User: The target is RsfS, a ribosomal silencing factor, with this sequence: MDYLKKESERRQEEKAQINQIVKRIYAVLDDKQAEDIKVIDISEISVLADYFVIAHGRNVSHIDALVDHVEQKLAEDGVFAKHIEKSTDRGWVLMDYSSVIVHIFSEQDRKFYELERIWADGKRIEDVSAL

The starting nanobody is: QVQLQESGGGLVQAGGSLRLSCAASGSILGMLIVGWYRQAPGKQRELVAHSFLEGAPDYADSVKGRFTISRDNAKNTVYLQMNSLKPEDTAVYYCNALAKSESSGVGFYWGQGTQVTVSS

Structure prediction before any mutation:
């Protein structure tokens, strides 16, 4: 019985689906001119999520627009956030897509929280199209 | 619902020590990023320390060498050991966490704060 091989193939298929979600989020953020978009693979250090996608907007209105467009595009593909959290000053929005967590900041809050330091060097995705 | 509760604050003489705790309640699967912040009267809230899941902790320059952040993931609790306290450390101390819960997924949470007062 080849349970280990079947389980490995299932995990690879799940990762491919997750990677497609990351690519779609990146494309929306890029198209809507989010600044300094970073994708960080955290799957080997946490079972809580596979990717962080981090960007900032120019102001609160731009941040809100980025959030709305990500939601709209993913909903067209049948993908819905489990949870969307906004900080009190609206300078940090978290969008929980289960294995993919999107963080949209103001530039000030991005510098303050330094969320991308979760990984030193080794897991940043430099070319999202290669996923 | 996830809630964070700080404890361990109080009045202490300069040069003394305090240990703050921040306990997360609710069905928490884990804390990804935790931090301590402080706010003195009339000032903006400022970072004291971050504890990342895999990275080394980061500290504000004003507390390096005196404060140590740590975490007990089994208890979903974060600690701040504060040594060599100075009057300028007087503030309300807040913890926050990026945490994943069973019921609501990943969220960003703040505690209510605990007062630390350092007398000269």
């Amino acid at each position: 019985m080849d349970y280990l091989k079947k389980e490995s193939e299932r995990r690879q298929e799940e990762k491919a689906q997750i990677n497609q979600i990351v690519k779609r989020i990146y494309a929306v953020l890029d198209d809507k001119q989010a600044e300094d978009i970073k994708v960080i693979d955290i799957s080997e250090i946490s079972v809580l999520a596979d990717y962080f996608v981090i960007a900032h907007g120019r102001n609160v209105s731009h941040i809100d627009a980025l959030v709305d467009h990500v939601e709209q595009k993913l909903a067209e593909d049948g993908v819905f956030a489990k949870h969307i959290e906004k900080s009190t000053d609206r300078g940090w929005v978290l969008m929980d897509y289960s294995s993919v967590i999107v963080h949209i900041f103001s530039e000030q809050d991005r510098k303050f929280y330094e969320l991308e330091r979760i990984w030193a060097d080794g897991k940043r995705i430099e070319d999202v199209s290669a996923l | 619902q996830v809630q964070l509760q700080e404890s361990g604050g109080g009045l202490v003489q300069a040069g003394g020590s305090l240990r703050l705790s921040c306990a997360a309640s609710g069905s928490i699967l884990g804390m990804l990023i935790v931090g301590w912040y402080r706010q003195a009267p009339g000032k903006q809230r400022e970072l004291v320390a971050h504890s990342f899941l895999e990275g080394a902790p980061d500290y504000a320059d004003s507390v390096k060498g005196r404060f140590t952040i740590s975490r007990d993931n089994a208890k979903n609790t974060v600690y701040l050991q504060m040594n060599s306290l100075k009057p300028e450390d007087t503030a309300v101390y807040y913890c926050n966490a990026l945490a994943k819960s069973e019921s609501s997924g990943v969220g960003f949470y703040w505690g209510q704060g605990t007062q630390v007062t350092v007398s000269s």

Where does it sit?

Reply: It covers a largely hydrophobic site spanning strand residues Phe52, Trp92 and Leu94, loop residue Leu48, and helical residues Phe112, Leu115 and Ile118. All structures and binding effects here are model predictions, not laboratory measurements. Numbering is sequential, not by an antibody scheme. Swapped residues belong to the nanobody, and the partners they touch belong to the target.

User: What happens with histidine 50 to serine plus phenylalanine 108 to leucine?

Reply: His50 in CDR2 grazes Tyr113, while Phe108 in CDR3 rests on Glu85 and Trp92. Computed binding probably goes down. The variant has no reliable pose, and either swap could be responsible.

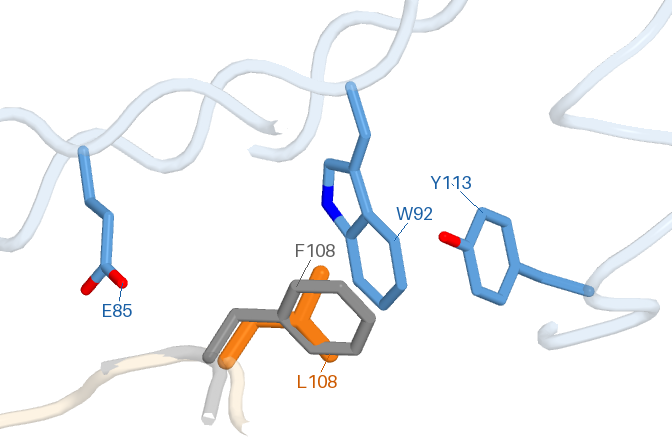
Phenylalanine 108 to leucine near Glu85, Trp92 and Tyr113, with the old side chain gray, the new orange and target residues blue. Only one of the repeated predictions is pictured each time, with dashes for its possible hydrogen bonds; a bond that most other predictions lack is treated as absent in the text.

User: And leucine 32 to isoleucine?

Reply: Leu32 in CDR1 lies against the target's Leu48 and Phe52. Computed binding goes down, with no dependable pose. Isoleucine is equally greasy but branches nearer the backbone, so shape may matter here.

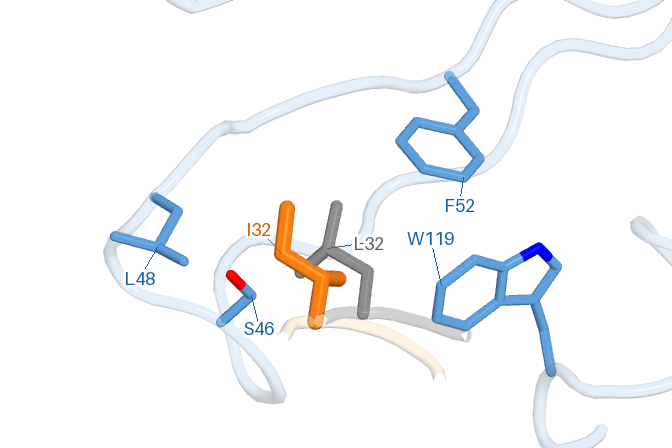
Leucine 32 to isoleucine near target Leu48 and Phe52.

User: Phenylalanine 108 to valine?

Reply: This removes the ring lying on Glu85 and Trp92. Down goes computed binding, and the placement becomes uncertain. Valine may be too short to cover Trp92, with no polar group to compensate.

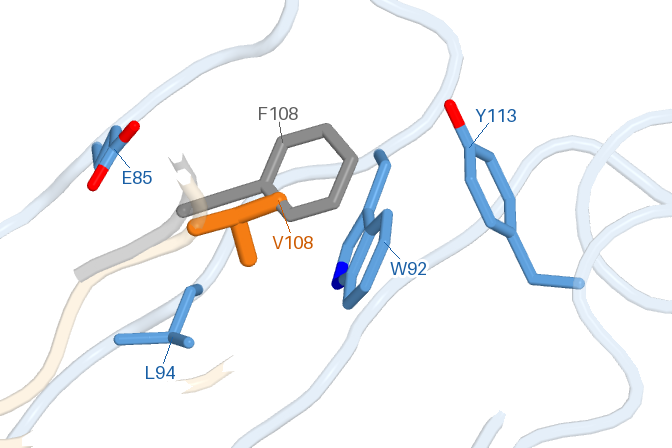
Phenylalanine 108 to valine near target Glu85 and Trp92.

User: What about glycine 105 to aspartate with glycine 107 to isoleucine?

Reply: These CDR3 glycines brush Asp96 and His83, respectively. Computed binding goes down, and no clear pose emerges. Aspartate might repel the target's Asp96, or the loop may need glycine's flexibility.

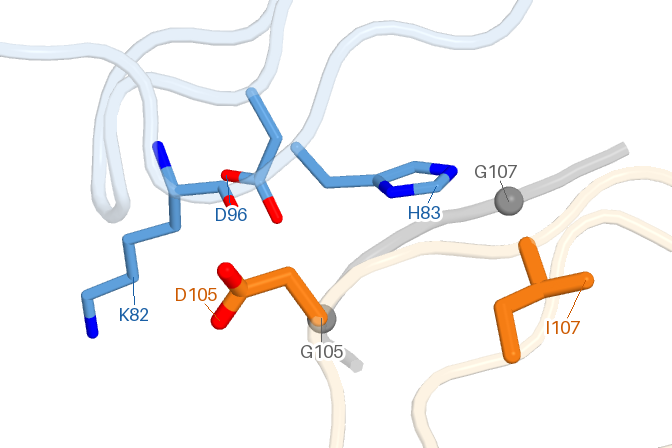
Glycine 105 to aspartate and glycine 107 to isoleucine near target His83 and Asp96.

User: Leucine 53 to glycine with phenylalanine 108 to asparagine?

Reply: Leu53 in CDR2 leans on Ser46, and Phe108 on Glu85 and Trp92. Computed binding goes up, making this the parent sequence, on which further swaps build. Asn108 keeps the Trp92 contact and adds a backbone hydrogen bond with Glu85, while Gly53 skims Ile45. The nanobody's Phe52 gains Ile42 and Ile45, its Arg45 reaches Phe112, and its Asp58 escapes the like charge of Glu114. That broader fit may explain the gain, though neither swap can be credited alone.

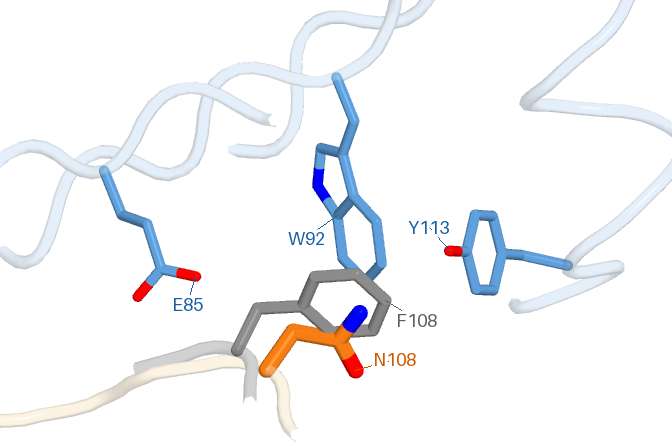
Phenylalanine 108 to asparagine near target Glu85 and Trp92.

User: Asparagine 108 to aspartate?

Reply: Asn108 has that Glu85 bond and touches Trp92. The swap sends computed binding down. Asp108 still meets Trp92 but loses the bond, plausibly because a negative charge is unwelcome beside Glu85.

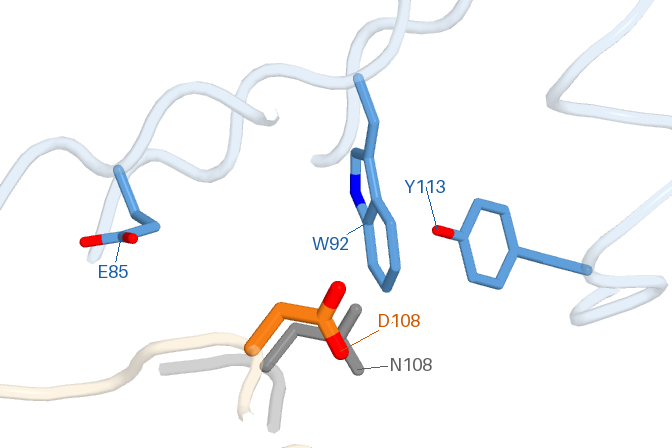
Asparagine 108 to aspartate near target Glu85 and Trp92.

User: Leucine 29 to isoleucine with phenylalanine 52 to isoleucine?

Reply: Leu29 in CDR1 grazes Leu48, and CDR2's Phe52 nestles among the target's Ile42, Ile45, Phe52 and Ile118. Computed binding goes down, without a trustworthy pose. Isoleucine may fit that pocket poorly, but the swaps cannot be separated.

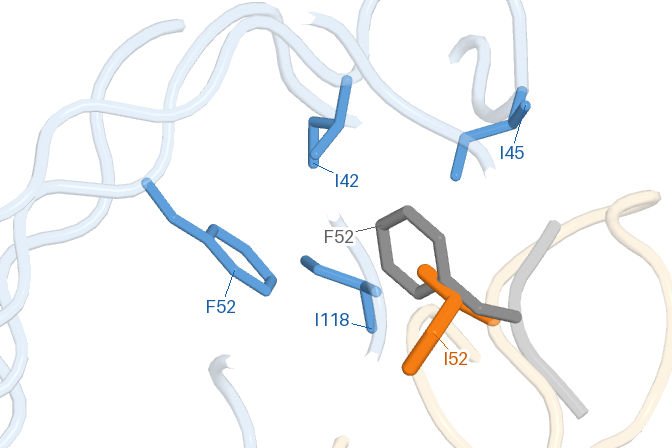
Phenylalanine 52 to isoleucine among target Ile42, Ile45, Phe52 and Ile118.

User: Leucine 98 to isoleucine?

Reply: Leu98 in CDR3 sits on Trp92 and Leu94. Computed binding holds about level, so the parent sequence stays. Ile98 keeps Trp92 and trades Leu94 for Leu115, apparently exchanging one hydrophobic contact for another.

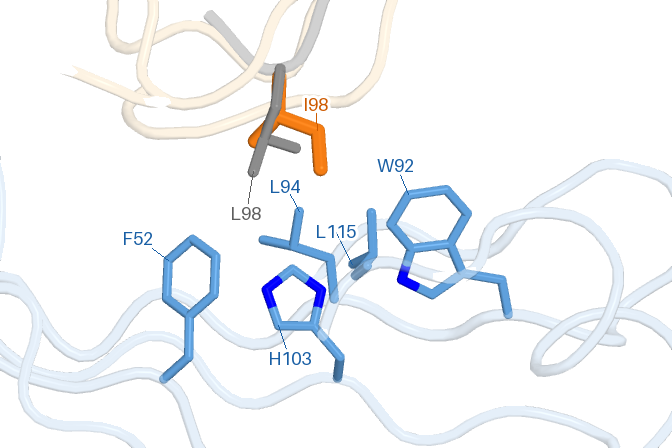
Leucine 98 to isoleucine near target Trp92, Leu94 and Leu115.

User: Glycine 55 to phenylalanine with tyrosine 59 to serine?

Reply: In CDR2, Gly55 just reaches Ile45, and Tyr59 makes a backbone hydrogen bond with Arg117. Computed binding goes down sharply, leaving no credible pose. A ring at 55 may crowd the target, though losing the tyrosine could also contribute.

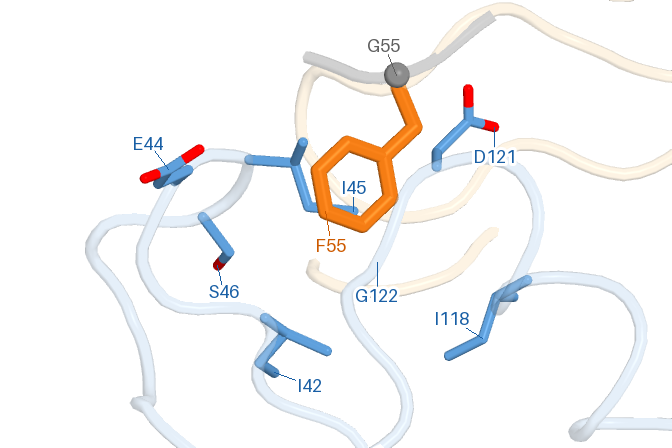
Glycine 55 to phenylalanine, overlaid on the parent pose near target Ile45 and Asp121.

User: Asparagine 108 to valine?

Reply: Asn108 links to Glu85 and lies against Trp92. With valine, computed binding goes down and the pose is unresolved. Valine has now cost something in two backgrounds, suggesting that a small, branched hydrocarbon suits this spot poorly.

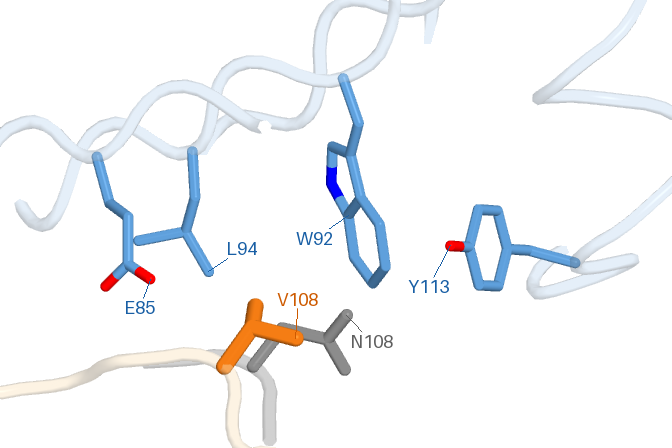
Asparagine 108 to valine near target Glu85 and Trp92.

User: Glycine 30 to tryptophan with glycine 55 to phenylalanine?

Reply: Gly30 in CDR1 lightly touches Leu48, as Gly55 does Ile45. Computed binding goes far down, with no settled pose. Both variants carrying Phe55 fare badly, hinting at crowding, although neither isolates it.

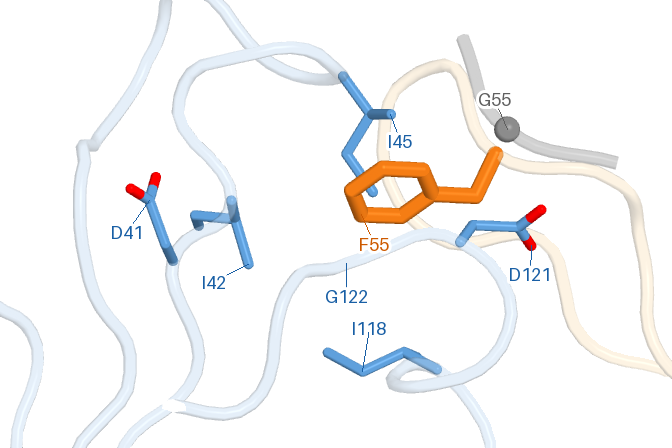
Glycine 55 to phenylalanine, overlaid on the parent pose near target Ile42 and Ile45.

User: Alanine 56 to threonine?

Reply: Ala56 in CDR2 has no lasting contact with the target. Computed binding goes up, and this variant becomes the parent sequence. Thr56 hydrogen-bonds to Asp121 through both backbone and side chain. Its hydroxyl suits an acidic partner and likely anchors the loop.

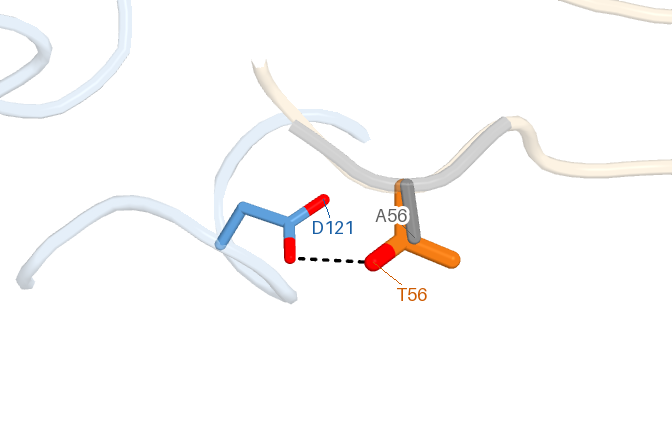
Alanine 56 to threonine beside target Asp121.

User: Leucine 98 to asparagine?

Reply: Leu98 now presses on the target's Phe52, Trp92 and Leu94. Computed binding goes down steeply. Asn98 only skims Trp92, Leu94 and His103, and the nanobody's Asn108 loses its Glu85 bond, though its Tyr37 gains Tyr113. A polar amide probably cannot replace hydrocarbon on this greasy patch.

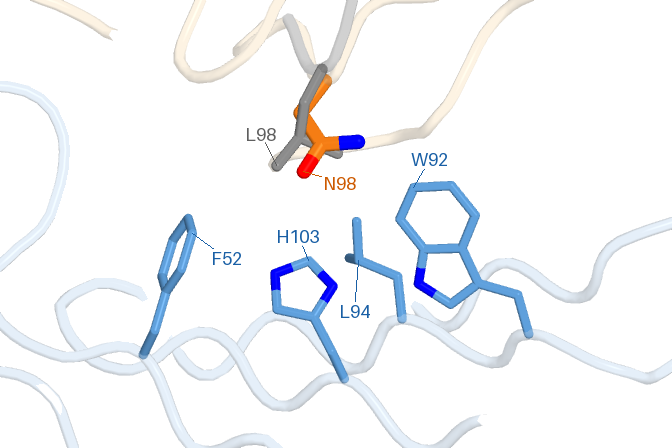
Leucine 98 to asparagine near target Phe52, Trp92 and Leu94.

User: Phenylalanine 52 to tyrosine with leucine 98 to proline?

Reply: The nanobody's Phe52 here contacts Arg117 and Ile118, while Leu98 covers the same greasy patch. Computed binding goes a long way down, and no convincing pose remains. Proline may distort CDR3, or tyrosine's hydroxyl may be hard to bury.

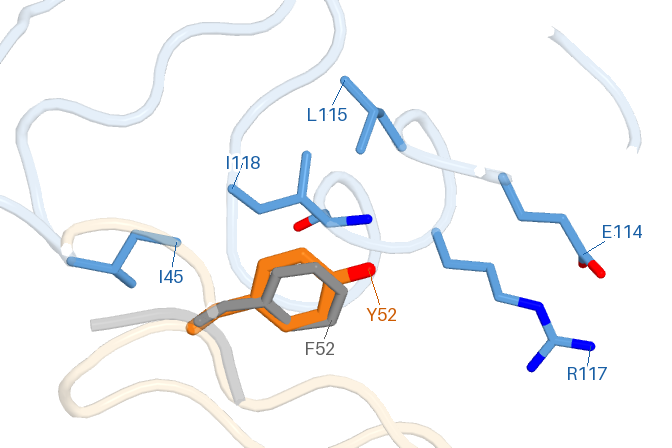
Phenylalanine 52 to tyrosine, overlaid on the parent pose near target Arg117 and Ile118.

User: Phenylalanine 52 to leucine with glycine 55 to serine?

Reply: The nanobody's Phe52 meets Arg117 and Ile118, and Gly55 brushes Ile45 and Asp121. Up goes computed binding, giving a new parent sequence. Leu52 tucks among the target's Ile42, Ile45, Phe52 and Ile118, and Ser55 rests against Asp121. The nanobody's His50 gains Ile118, while its Leu98 leaves the target's Phe52. Leucine may fit the pocket more snugly and serine may suit its polar rim, but their contributions are not separable.

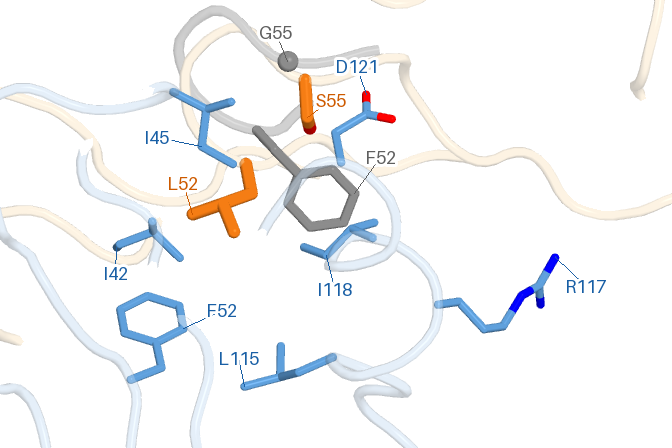
Phenylalanine 52 to leucine and glycine 55 to serine near target Ile42, Ile45, Ile118 and Asp121.

User: Lysine 100 to asparagine with asparagine 108 to serine?

Reply: Lys100 in CDR3 lies along Leu48 and hydrogen-bonds to the backbones of Leu48 and Ser98. Asn108 touches Trp92 and now bonds to Tyr113. Computed binding goes down heavily. The pose shifts, with Asn100 merely grazing Lys82, while Ser108 keeps Trp92 and makes a backbone bond with Glu85. The nanobody's Tyr59 loses Arg117, and its Trp110 loses Phe112 and Tyr113. Losing lysine's long reach is a plausible cause, though serine may share the blame.

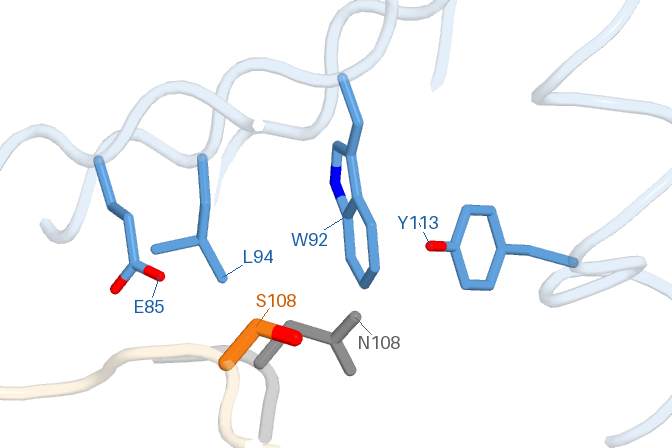
Asparagine 108 to serine near target Glu85, Trp92 and Tyr113.

User: Serine 55 to tryptophan?

Reply: Ser55 sits against Asp121. The swap takes computed binding far down. Trp55 reaches Ile40, Ile45, Ile118 and Trp119, and the nanobody's Tyr37 gains Tyr113. However, its Leu52 loses the target's Phe52, and its Glu54 loses a backbone-to-backbone bond with Ile45. The bulky ring seems to displace CDR2 despite adding contacts.

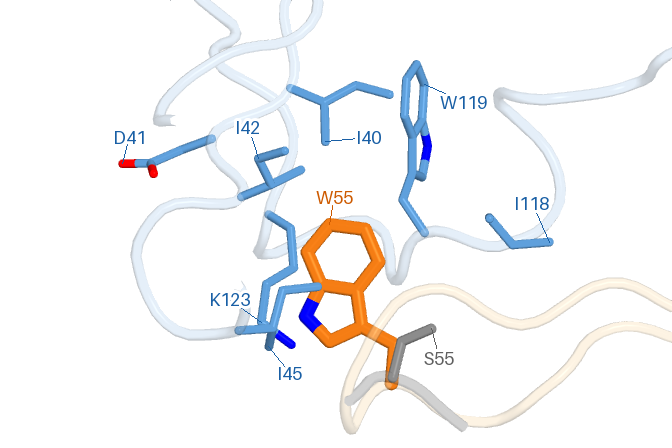
Serine 55 to tryptophan near target Ile40, Ile45, Ile118 and Trp119.

User: Leucine 32 to alanine with aspartate 58 to glycine?

Reply: Leu32 rests on Leu48, while Asp58 in CDR2 contacts Ile118 and forms a salt bridge with Arg117. Computed binding goes down markedly, with no reliable pose. Removing a hydrophobic contact and a charge pair together could explain it.

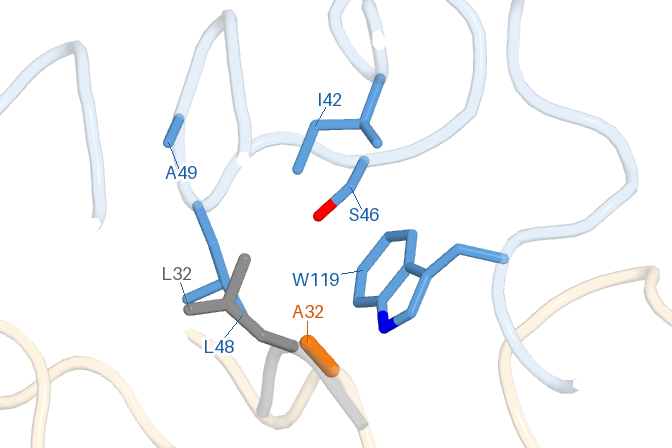
Leucine 32 to alanine near target Leu48.

User: Which design comes out best?

Reply: The one carrying Leu52, Gly53, Ser55, Thr56 and Asn108. Its computed binding is far above the start, with a moderately confident interface. Its sequence is: QVQLQESGGGLVQAGGSLRLSCAASGSILGMLIVGWYRQAPGKQRELVAHSLGESTPDYADSVKGRFTISRDNAKNTVYLQMNSLKPEDTAVYYCNALAKSESSGVGNYWGQGTQVTVSS

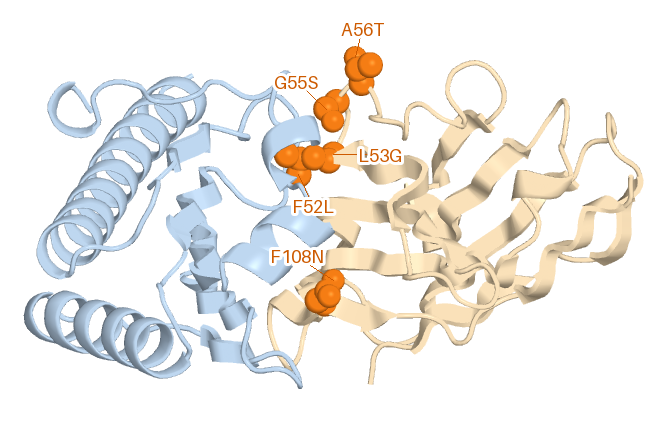
The final complex, with the target pale blue, the nanobody pale orange and changed side chains as orange spheres.

User: What does this target want from a binder?

Reply: The predictions favor hydrophobic side chains at the center: leucine at 32 against Leu48, Ile33 against Leu115 and Ile118, leucine at 52 beside Ile42 and Ile45, leucine or isoleucine at 98 on Trp92, and Val106 on Leu94. Framework residues Tyr37, Arg45 and Trp110 cover the target's Phe112.

Around that, they favor matched polar groups: a small serine at 55 and threonine at 56 by Asp121, aspartate at 58 opposite Arg117, lysine at 100 reaching the target's backbone, and neutral asparagine at 108 by Trp92 and Tyr113. They disfavor large rings at 55, a polar amide at 98, isoleucine at 32, and valine or a negative charge at 108.